Student: The target is a DUF982 domain-containing protein: MTNAVSLLSIRRVLNEFCEENCLPIGCSTAVDAAKYLMRIASTEAVSGSMLRSALDQWMAERVPVAA

The starting nanobody, numbered sequentially along its chain, is: EVQLVESGGGLVQPGGSLTLSCAASGSTSSILIMAWYRQAPGKKRELVAGITDDGGTNYMDSVKGRFTISRDNAKNSVYLQMNSLRAEDTAVYYCAALVIGTTFSDYWGQGTLVTVSS

Predicted complex (target, then binder):
């Protein structure tokens, strides 16, 4: 509900998500995750914990390009 | 390290237009997302619009159709074209960048004031 859900929250959430999923920061999944979070943060009043839950759900529902 | 400098703020009448610019310098090749935020007096800072390195854009609902974010990669600059301005758009507008390095990092400009008043 605050600007703390802005880029500061997005940065923190992305770094934690990538570490916990063993994703190199520059990989396509990490880049796509950053773009996804930015899109939902612009259209919803969300908290940092809601951003992480949305990312986890997004990751679980993704159809891998190579698969 | 990235530095961001905003410009283009000023006084404009309701229904008017204004273009904000944000020039990036430093390690700009690592910028993934650039965005505009705004903060009105007594309100929380909110995301207005964002643009990714591949040109994808997003906007908050209240500005869709009125504001357009764009970029010029050759000048490492991002612009916010604001049309059909309303009193509610009065705020300090901040340029921000999400940068990819060993981790994700964010950088912010100093802000530029936009006042919409008759």
């Amino acid at each position: 509900m605050t600007n703390a859900v802005s880029l500061l929250s997005i940065r923190r959430v992305l770094n934690e998500f990538c570490e916990e999923n063993c994703l190199p920061i520059g990989c396509s999944t990490a880049v796509d995750a950053a773009k996804y979070l930015m899109r939902i943060a612009s259209t919803e009043a969300v908290s940092g914990s809601m951003l992480r839950s949305a990312l986890d759900q997004w990751m679980a529902e993704r159809v891998p390009v190579a698969a | 390290e990235v530095q961001l400098v905003e410009s283009g703020g000023g006084l404009v009448q309701p229904g008017g237009s204004l273009t904000l610019s944000c020039a990036a310098s430093g390690s700009t090749s690592s910028i993934l997302i650039m965005a505009w935020y705004r903060q009105a007096p007594g309100k929380k800072r909110e995301l207005v619009a964002g643009i990714t390195d591949d040109g994808g854009t997003n906007y908050m609902d209240s500005v869709k159709g009125r504001f357009t974010i764009s970029r010029d990669n050759a000048k490492n600059s991002v612009y916010l074209q604001m049309n059909s301005l309303r009193a509610e758009d009065t705020a300090v507008y901040y340029c921000a960048a999400l940068v990819i390095g060993t981790t994700f990092s964010d950088y912010w400009g100093q802000g530029t004031l936009v006042t919409v008043s008759s």

All structures and effects on binding here are computed, not measured.

The first candidate combines G101R and D106M in the binder's CDR3. What happens?

Tutor: Gly101 grazes target Ile25, while Asp106 rests against target Leu7 and Leu8 and forms a salt bridge with Arg11. The model finds this candidate less likely to bind, so the starting design remains the current lead. No reliable pose emerges. Losing the charge pair may matter, but neither substitution is isolated.

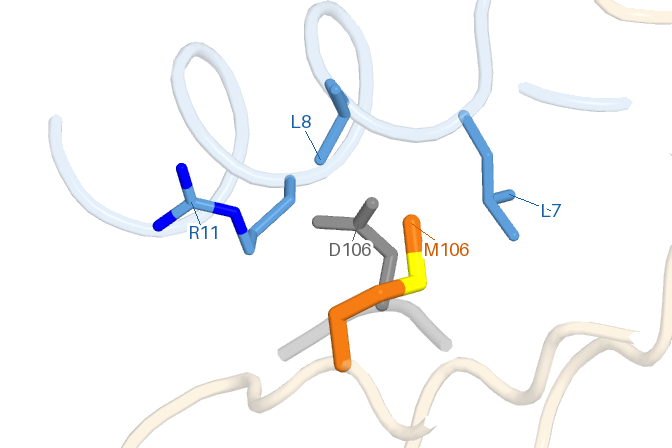
D106M beside target Leu7, Leu8 and Arg11, with the old side chain gray, the new one orange and target residues blue. Only one of the repeated predictions is pictured each time, with dashes for its possible hydrogen bonds; only those that persist from model to model count as bonds in the text.

Student: What about D54E and S105R?

Tutor: Asp54 in CDR2 pairs with target Lys35, and Ser105 in CDR3 brushes target Arg11. Predicted binding is about the same, and neither substitution is kept. Glu54 preserves the salt bridge and Arg105 stays peripheral, which probably explains the indifference.

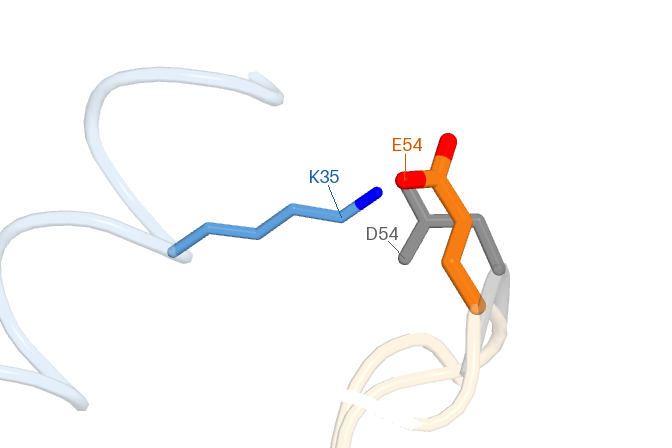
D54E with target Lys35.

Student: And T52S with G56E, both in CDR2?

Tutor: Thr52 lies against target Lys35, while Gly56 has no lasting contact. This candidate is more likely to bind, by the model, and becomes the current lead. Ser52 still meets Lys35, and Glu56 adds a salt bridge to target Arg39. That new charge pair is a plausible cause, though the substitutions come together.

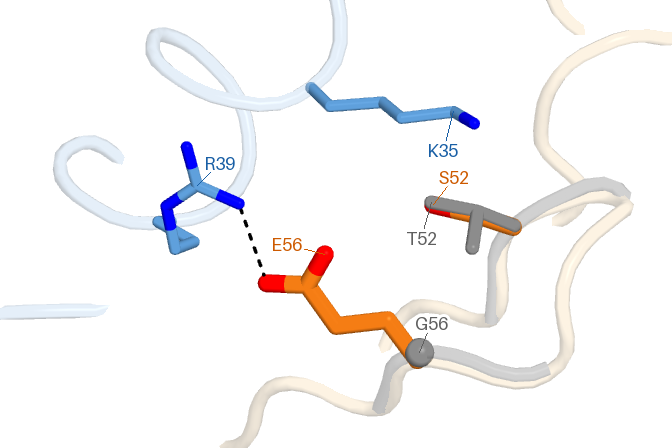
T52S and G56E with target Lys35 and Arg39.

Student: What does T103R do?

Tutor: Thr103 in CDR3 lightly touches target Asn15 and Ile25. The modelled chance of binding hardly moves, so the lead stays. Arg103 settles against Asn15, but binder Leu98 and Asp106 lose contact with target Leu7 and Leu8 respectively, perhaps cancelling the gain.

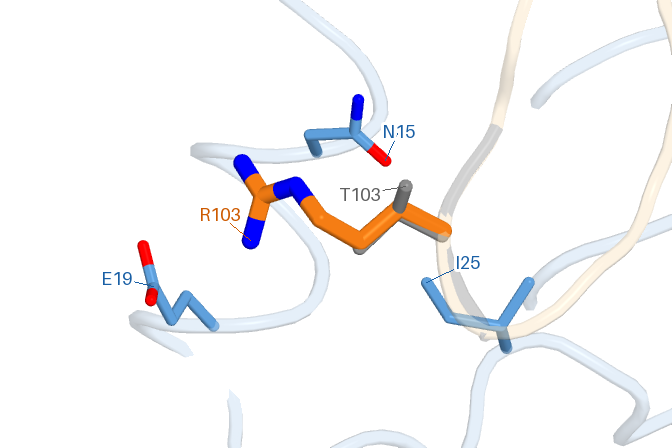
T103R with target Asn15, Glu19 and Ile25.

Student: Suppose T103R comes with T102D?

Tutor: Like its neighbor Thr103, Thr102 only skims target Ile25. The model rates the pair more likely to bind, and both join the current lead. Arg103 again meets target Asn15, while target Arg11 gains packing with binder Phe104 and loses some with binder Asp106. Since T103R alone is neutral, Asp102 seems to matter, by itself or with Arg103. Its own contact with Ile25 stays faint and doesn't explain why.

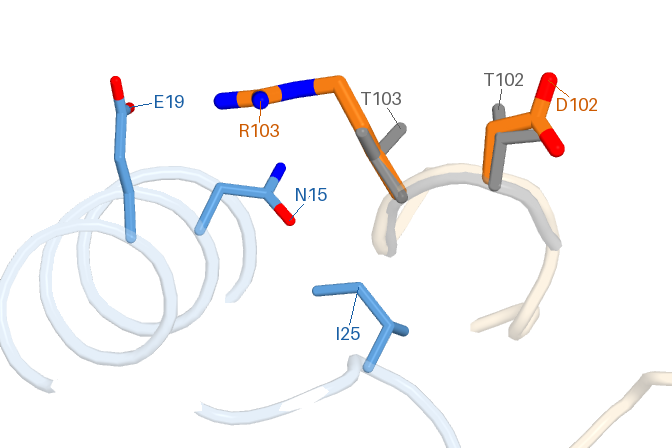
T102D and T103R with target Asn15, Glu19 and Ile25.

Student: How do N58L and D106E fare?

Tutor: Asn58 in CDR2 leans on target Arg39, and Asp106 holds its salt bridge to target Arg11. Binding becomes far less likely in the prediction, and both are dropped. Leu58 shifts to target Met38 and Ser42. Glu106 trades the salt bridge for a hydrogen bond to the backbone of target Leu8, suggesting that the longer acid misplaces its charge.

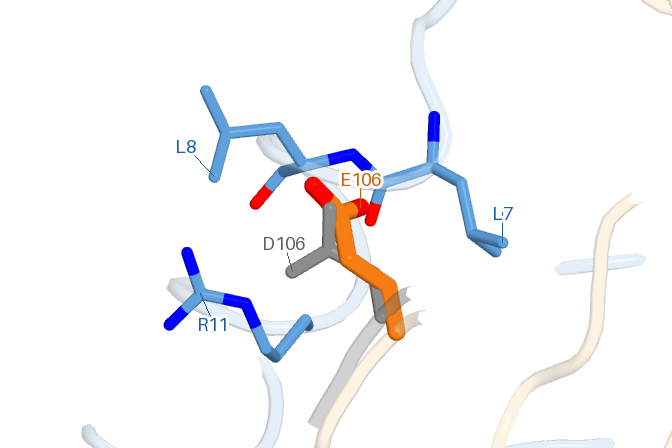
D106E with target Leu7, Leu8 and Arg11.

Student: What about L98I in CDR3?

Tutor: Leu98 sits against target Leu7 and Arg11. By the model, this candidate is far less likely to bind, so leucine stays. Ile98 only grazes target Ile10 and Met38, and binder Phe104 loses Arg11. The two side chains are similarly hydrophobic, so shape is the likely issue: isoleucine branches closer to the backbone.

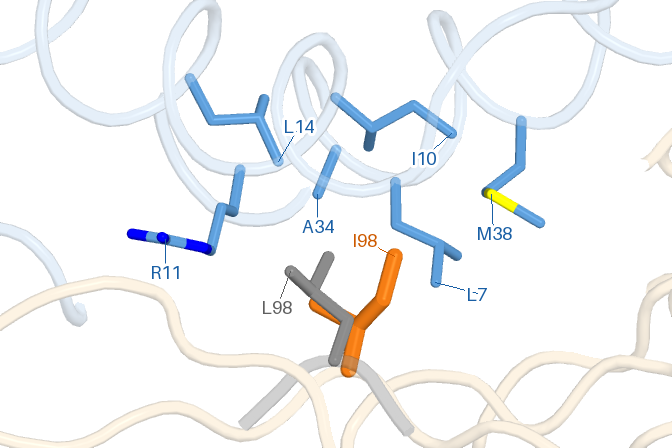
L98I with target Leu7, Ile10, Arg11, Leu14, Ala34 and Met38.

Student: And D53E together with F104L?

Tutor: Asp53 in CDR2 pairs with target Lys35. Phe104 nestles among target Arg11, Leu14, Asn15, Ile25, Ala30 and Ala34, with a backbone hydrogen bond to Asn15. The predicted likelihood of binding falls sharply, and the lead is unchanged. There is no dependable pose to inspect. Leucine may underfill the ring's pocket, but D53E could contribute too.

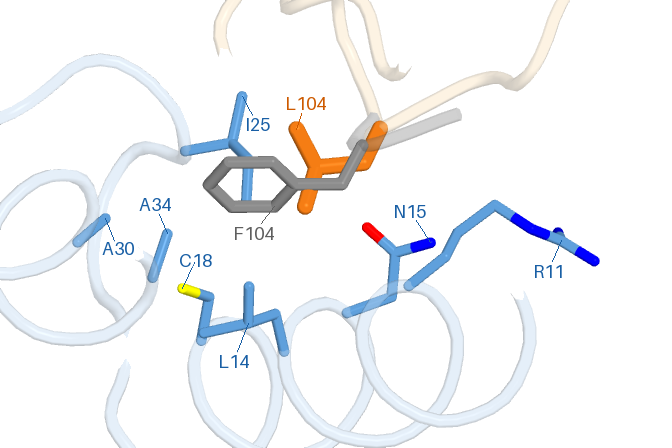
F104L with target Arg11, Leu14, Asn15, Cys18, Ile25, Ala30 and Ala34.

Student: What follows from I100L and S105N in CDR3?

Tutor: Ile100 skims target Ile25, Gly26 and Val31, as Ser105 does target Arg11. The model judges binding less likely, so neither is adopted. Leu100 presses closer to Ile25 and Asn105 remains marginal, leaving the decline unexplained by contacts.

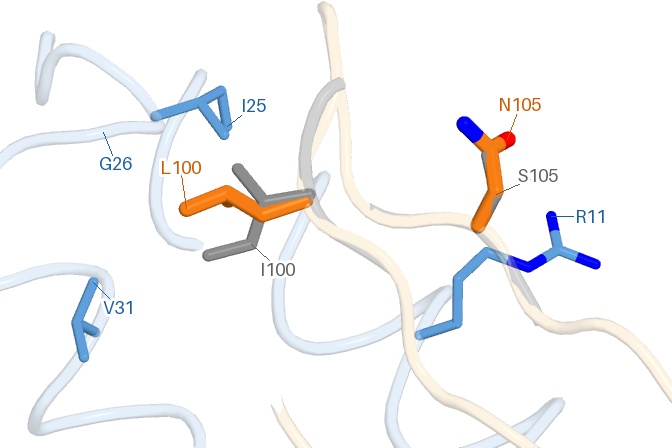
I100L and S105N with target Arg11, Ile25, Gly26 and Val31.

Student: How about I33V and S52D?

Tutor: Ile33 in CDR1 contacts target Ala34 and Met38, and Ser52 touches target Lys35. This pair is computed as less likely to bind and is set aside. Val33 keeps Met38 but loses Ala34. Asp52 meets Lys35 without a salt bridge, and binder Glu56 loses its own to target Arg39. These losses may outweigh the packing gained elsewhere.

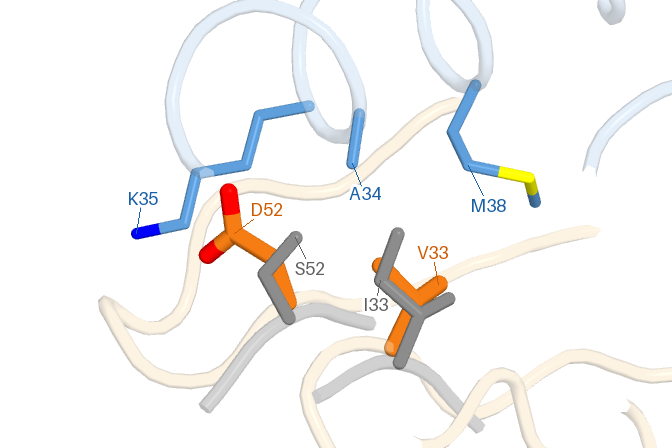
I33V and S52D with target Ala34, Lys35 and Met38.

Student: What does R103S change?

Tutor: Arg103 lies along target Asn15. With serine, modelled binding is less likely, so arginine remains. Ser103 only brushes Asn15 and Ile25. Binder Tyr37 also loses a hydrogen bond to the backbone of target Val5, and binder Asp106 loses target Leu8. Arginine's reach may help in this lead, although it brings no gain without Asp102.

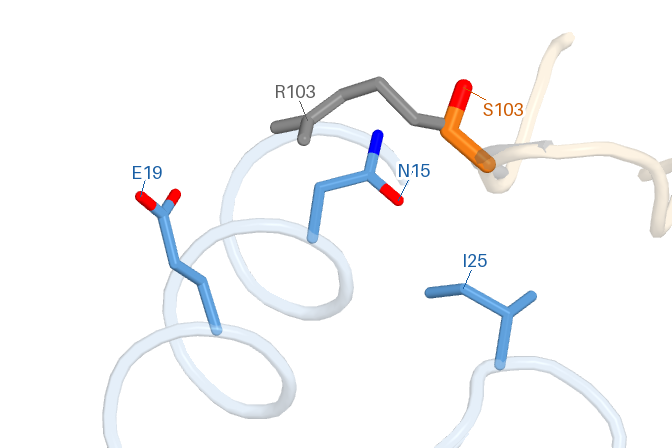
R103S with target Asn15, Glu19 and Ile25.

Student: And E56V with D106E?

Tutor: Glu56 and Asp106 form salt bridges with target Arg39 and Arg11 respectively. The candidate is far less likely to bind, according to the model, and the lead holds. Val56 scarcely reaches Arg39, and Glu106 turns to the backbone of target Leu8. Losing both bridges probably outweighs a new hydrogen bond from binder Asn58 to target Ser42.

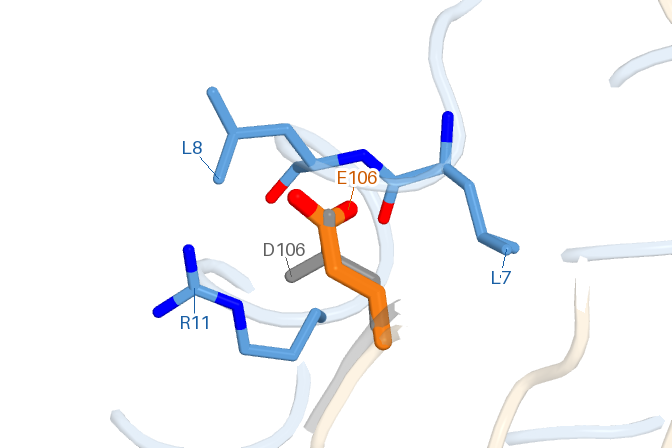
D106E with target Leu7, Leu8 and Arg11.

Student: What if D106E is paired with L32S?

Tutor: Leu32 in CDR1 covers target Val31, while Asp106 pairs with target Arg11. Again the prediction makes binding much less likely, and neither is kept. Ser32 has no stable contact, and Glu106 lacks the salt bridge. Giving up a hydrophobic contact may compound the lost charge pair.

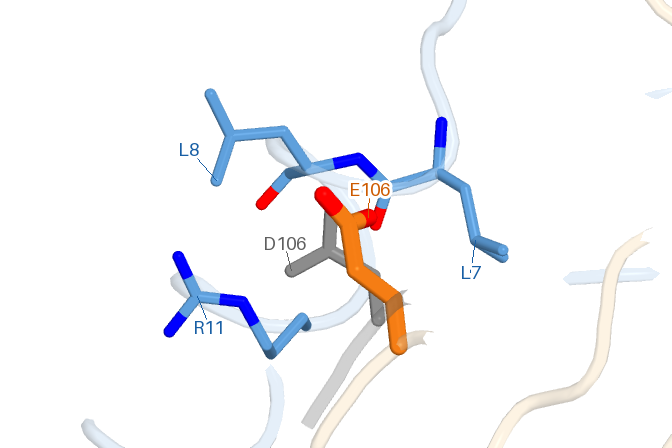
D106E with target Leu7, Leu8 and Arg11.

Student: And D106E alone?

Tutor: Asp106 touches target Leu7 and Leu8 besides bridging to Arg11. Glutamate leaves the design less likely to bind in the model, so aspartate stays. Glu106 keeps both leucines and bonds to the Leu8 backbone, but that apparently cannot replace the salt bridge. The drop is smaller than in the paired candidates, suggesting that N58L, E56V and L32S each add a cost alongside it.

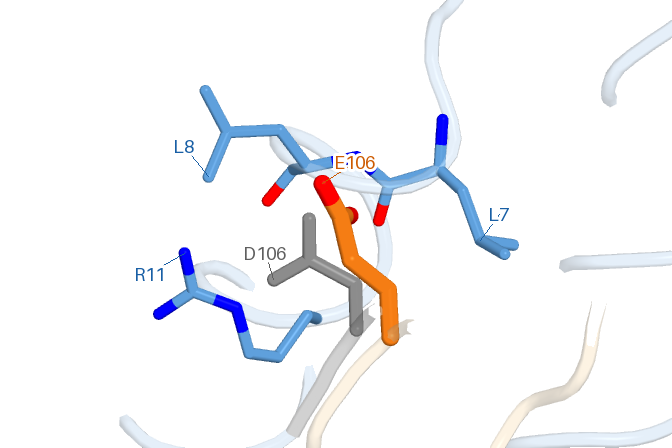
D106E with target Leu7, Leu8 and Arg11.

Student: What about Y59V in CDR2?

Tutor: Tyr59 makes only glancing contact with target Ser42. The model calls this candidate less likely to bind, and tyrosine is retained. Val59 is just as marginal, while binder Phe104 loses target Arg11. The local contacts offer no explanation, so the effect may be indirect.

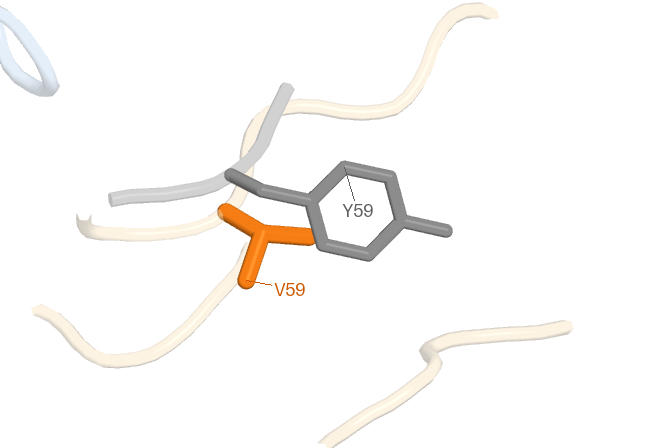
Y59V, with no target residue near enough to draw.

Student: How does G50N in CDR2 fare?

Tutor: Gly50 hardly reaches target Met38. Binding is predicted to be more likely, making this the current lead. Asn50 fits against Met38 and hydrogen-bonds to target Ser42, probably filling space that glycine leaves empty. Binder Ile33 and Asp106 also gain packing with target Lys35 and Arg11 respectively.

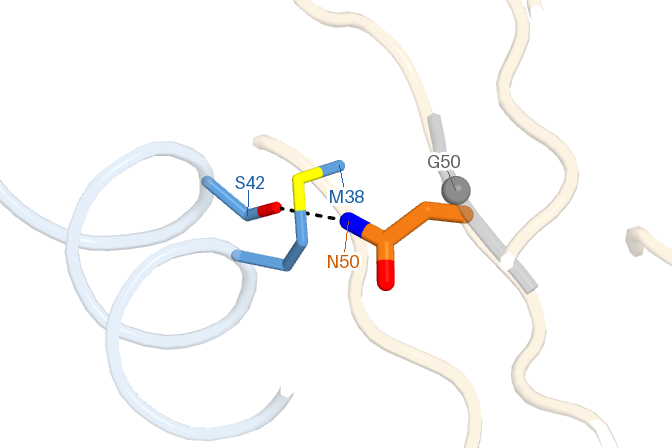
G50N with target Met38 and Ser42.

Student: Which design is best overall?

Tutor: The one carrying G50N, T52S, G56E, T102D and T103R, which the model finds far more likely to bind than the start, with a confidently predicted interface: EVQLVESGGGLVQPGGSLTLSCAASGSTSSILIMAWYRQAPGKKRELVANISDDGETNYMDSVKGRFTISRDNAKNSVYLQMNSLRAEDTAVYYCAALVIGDRFSDYWGQGTLVTVSS

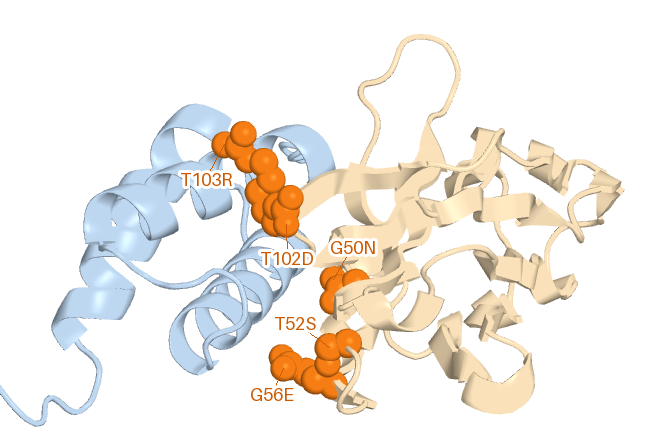
The whole final complex, with the target pale blue, the binder pale orange and side chains that differ from the start as orange spheres.

Student: So what does this target want from a binder?

Tutor: The predictions favor closely fitted hydrophobic side chains against its helices. Binder Phe104 fills the pocket around target Leu14, Ile25 and Ala34. Binder Leu98, with framework Tyr37 and Trp108, surrounds target Leu7. Binder Leu32 covers target Val31, while binder Ile33 and Leu47 meet target Met38.

They also favor acids facing the target's positive charges: Asp53 and Asp54 for Lys35, Glu56 for Arg39, and the short Asp106 for Arg11. Binder Asn50 supplies a polar partner for target Ser42, and Asp102 with Arg103 suits the edge of CDR3.

Avoid isoleucine at binder position 98, glutamate at 106, valine at 59 and serine at 103. Be wary of shrinking Phe104, Leu32 or Ile33, or removing Glu56's charge, though that evidence comes from paired substitutions. In these predictions, keeping a residue's charge or hydrophobicity is often insufficient unless its length and shape also fit.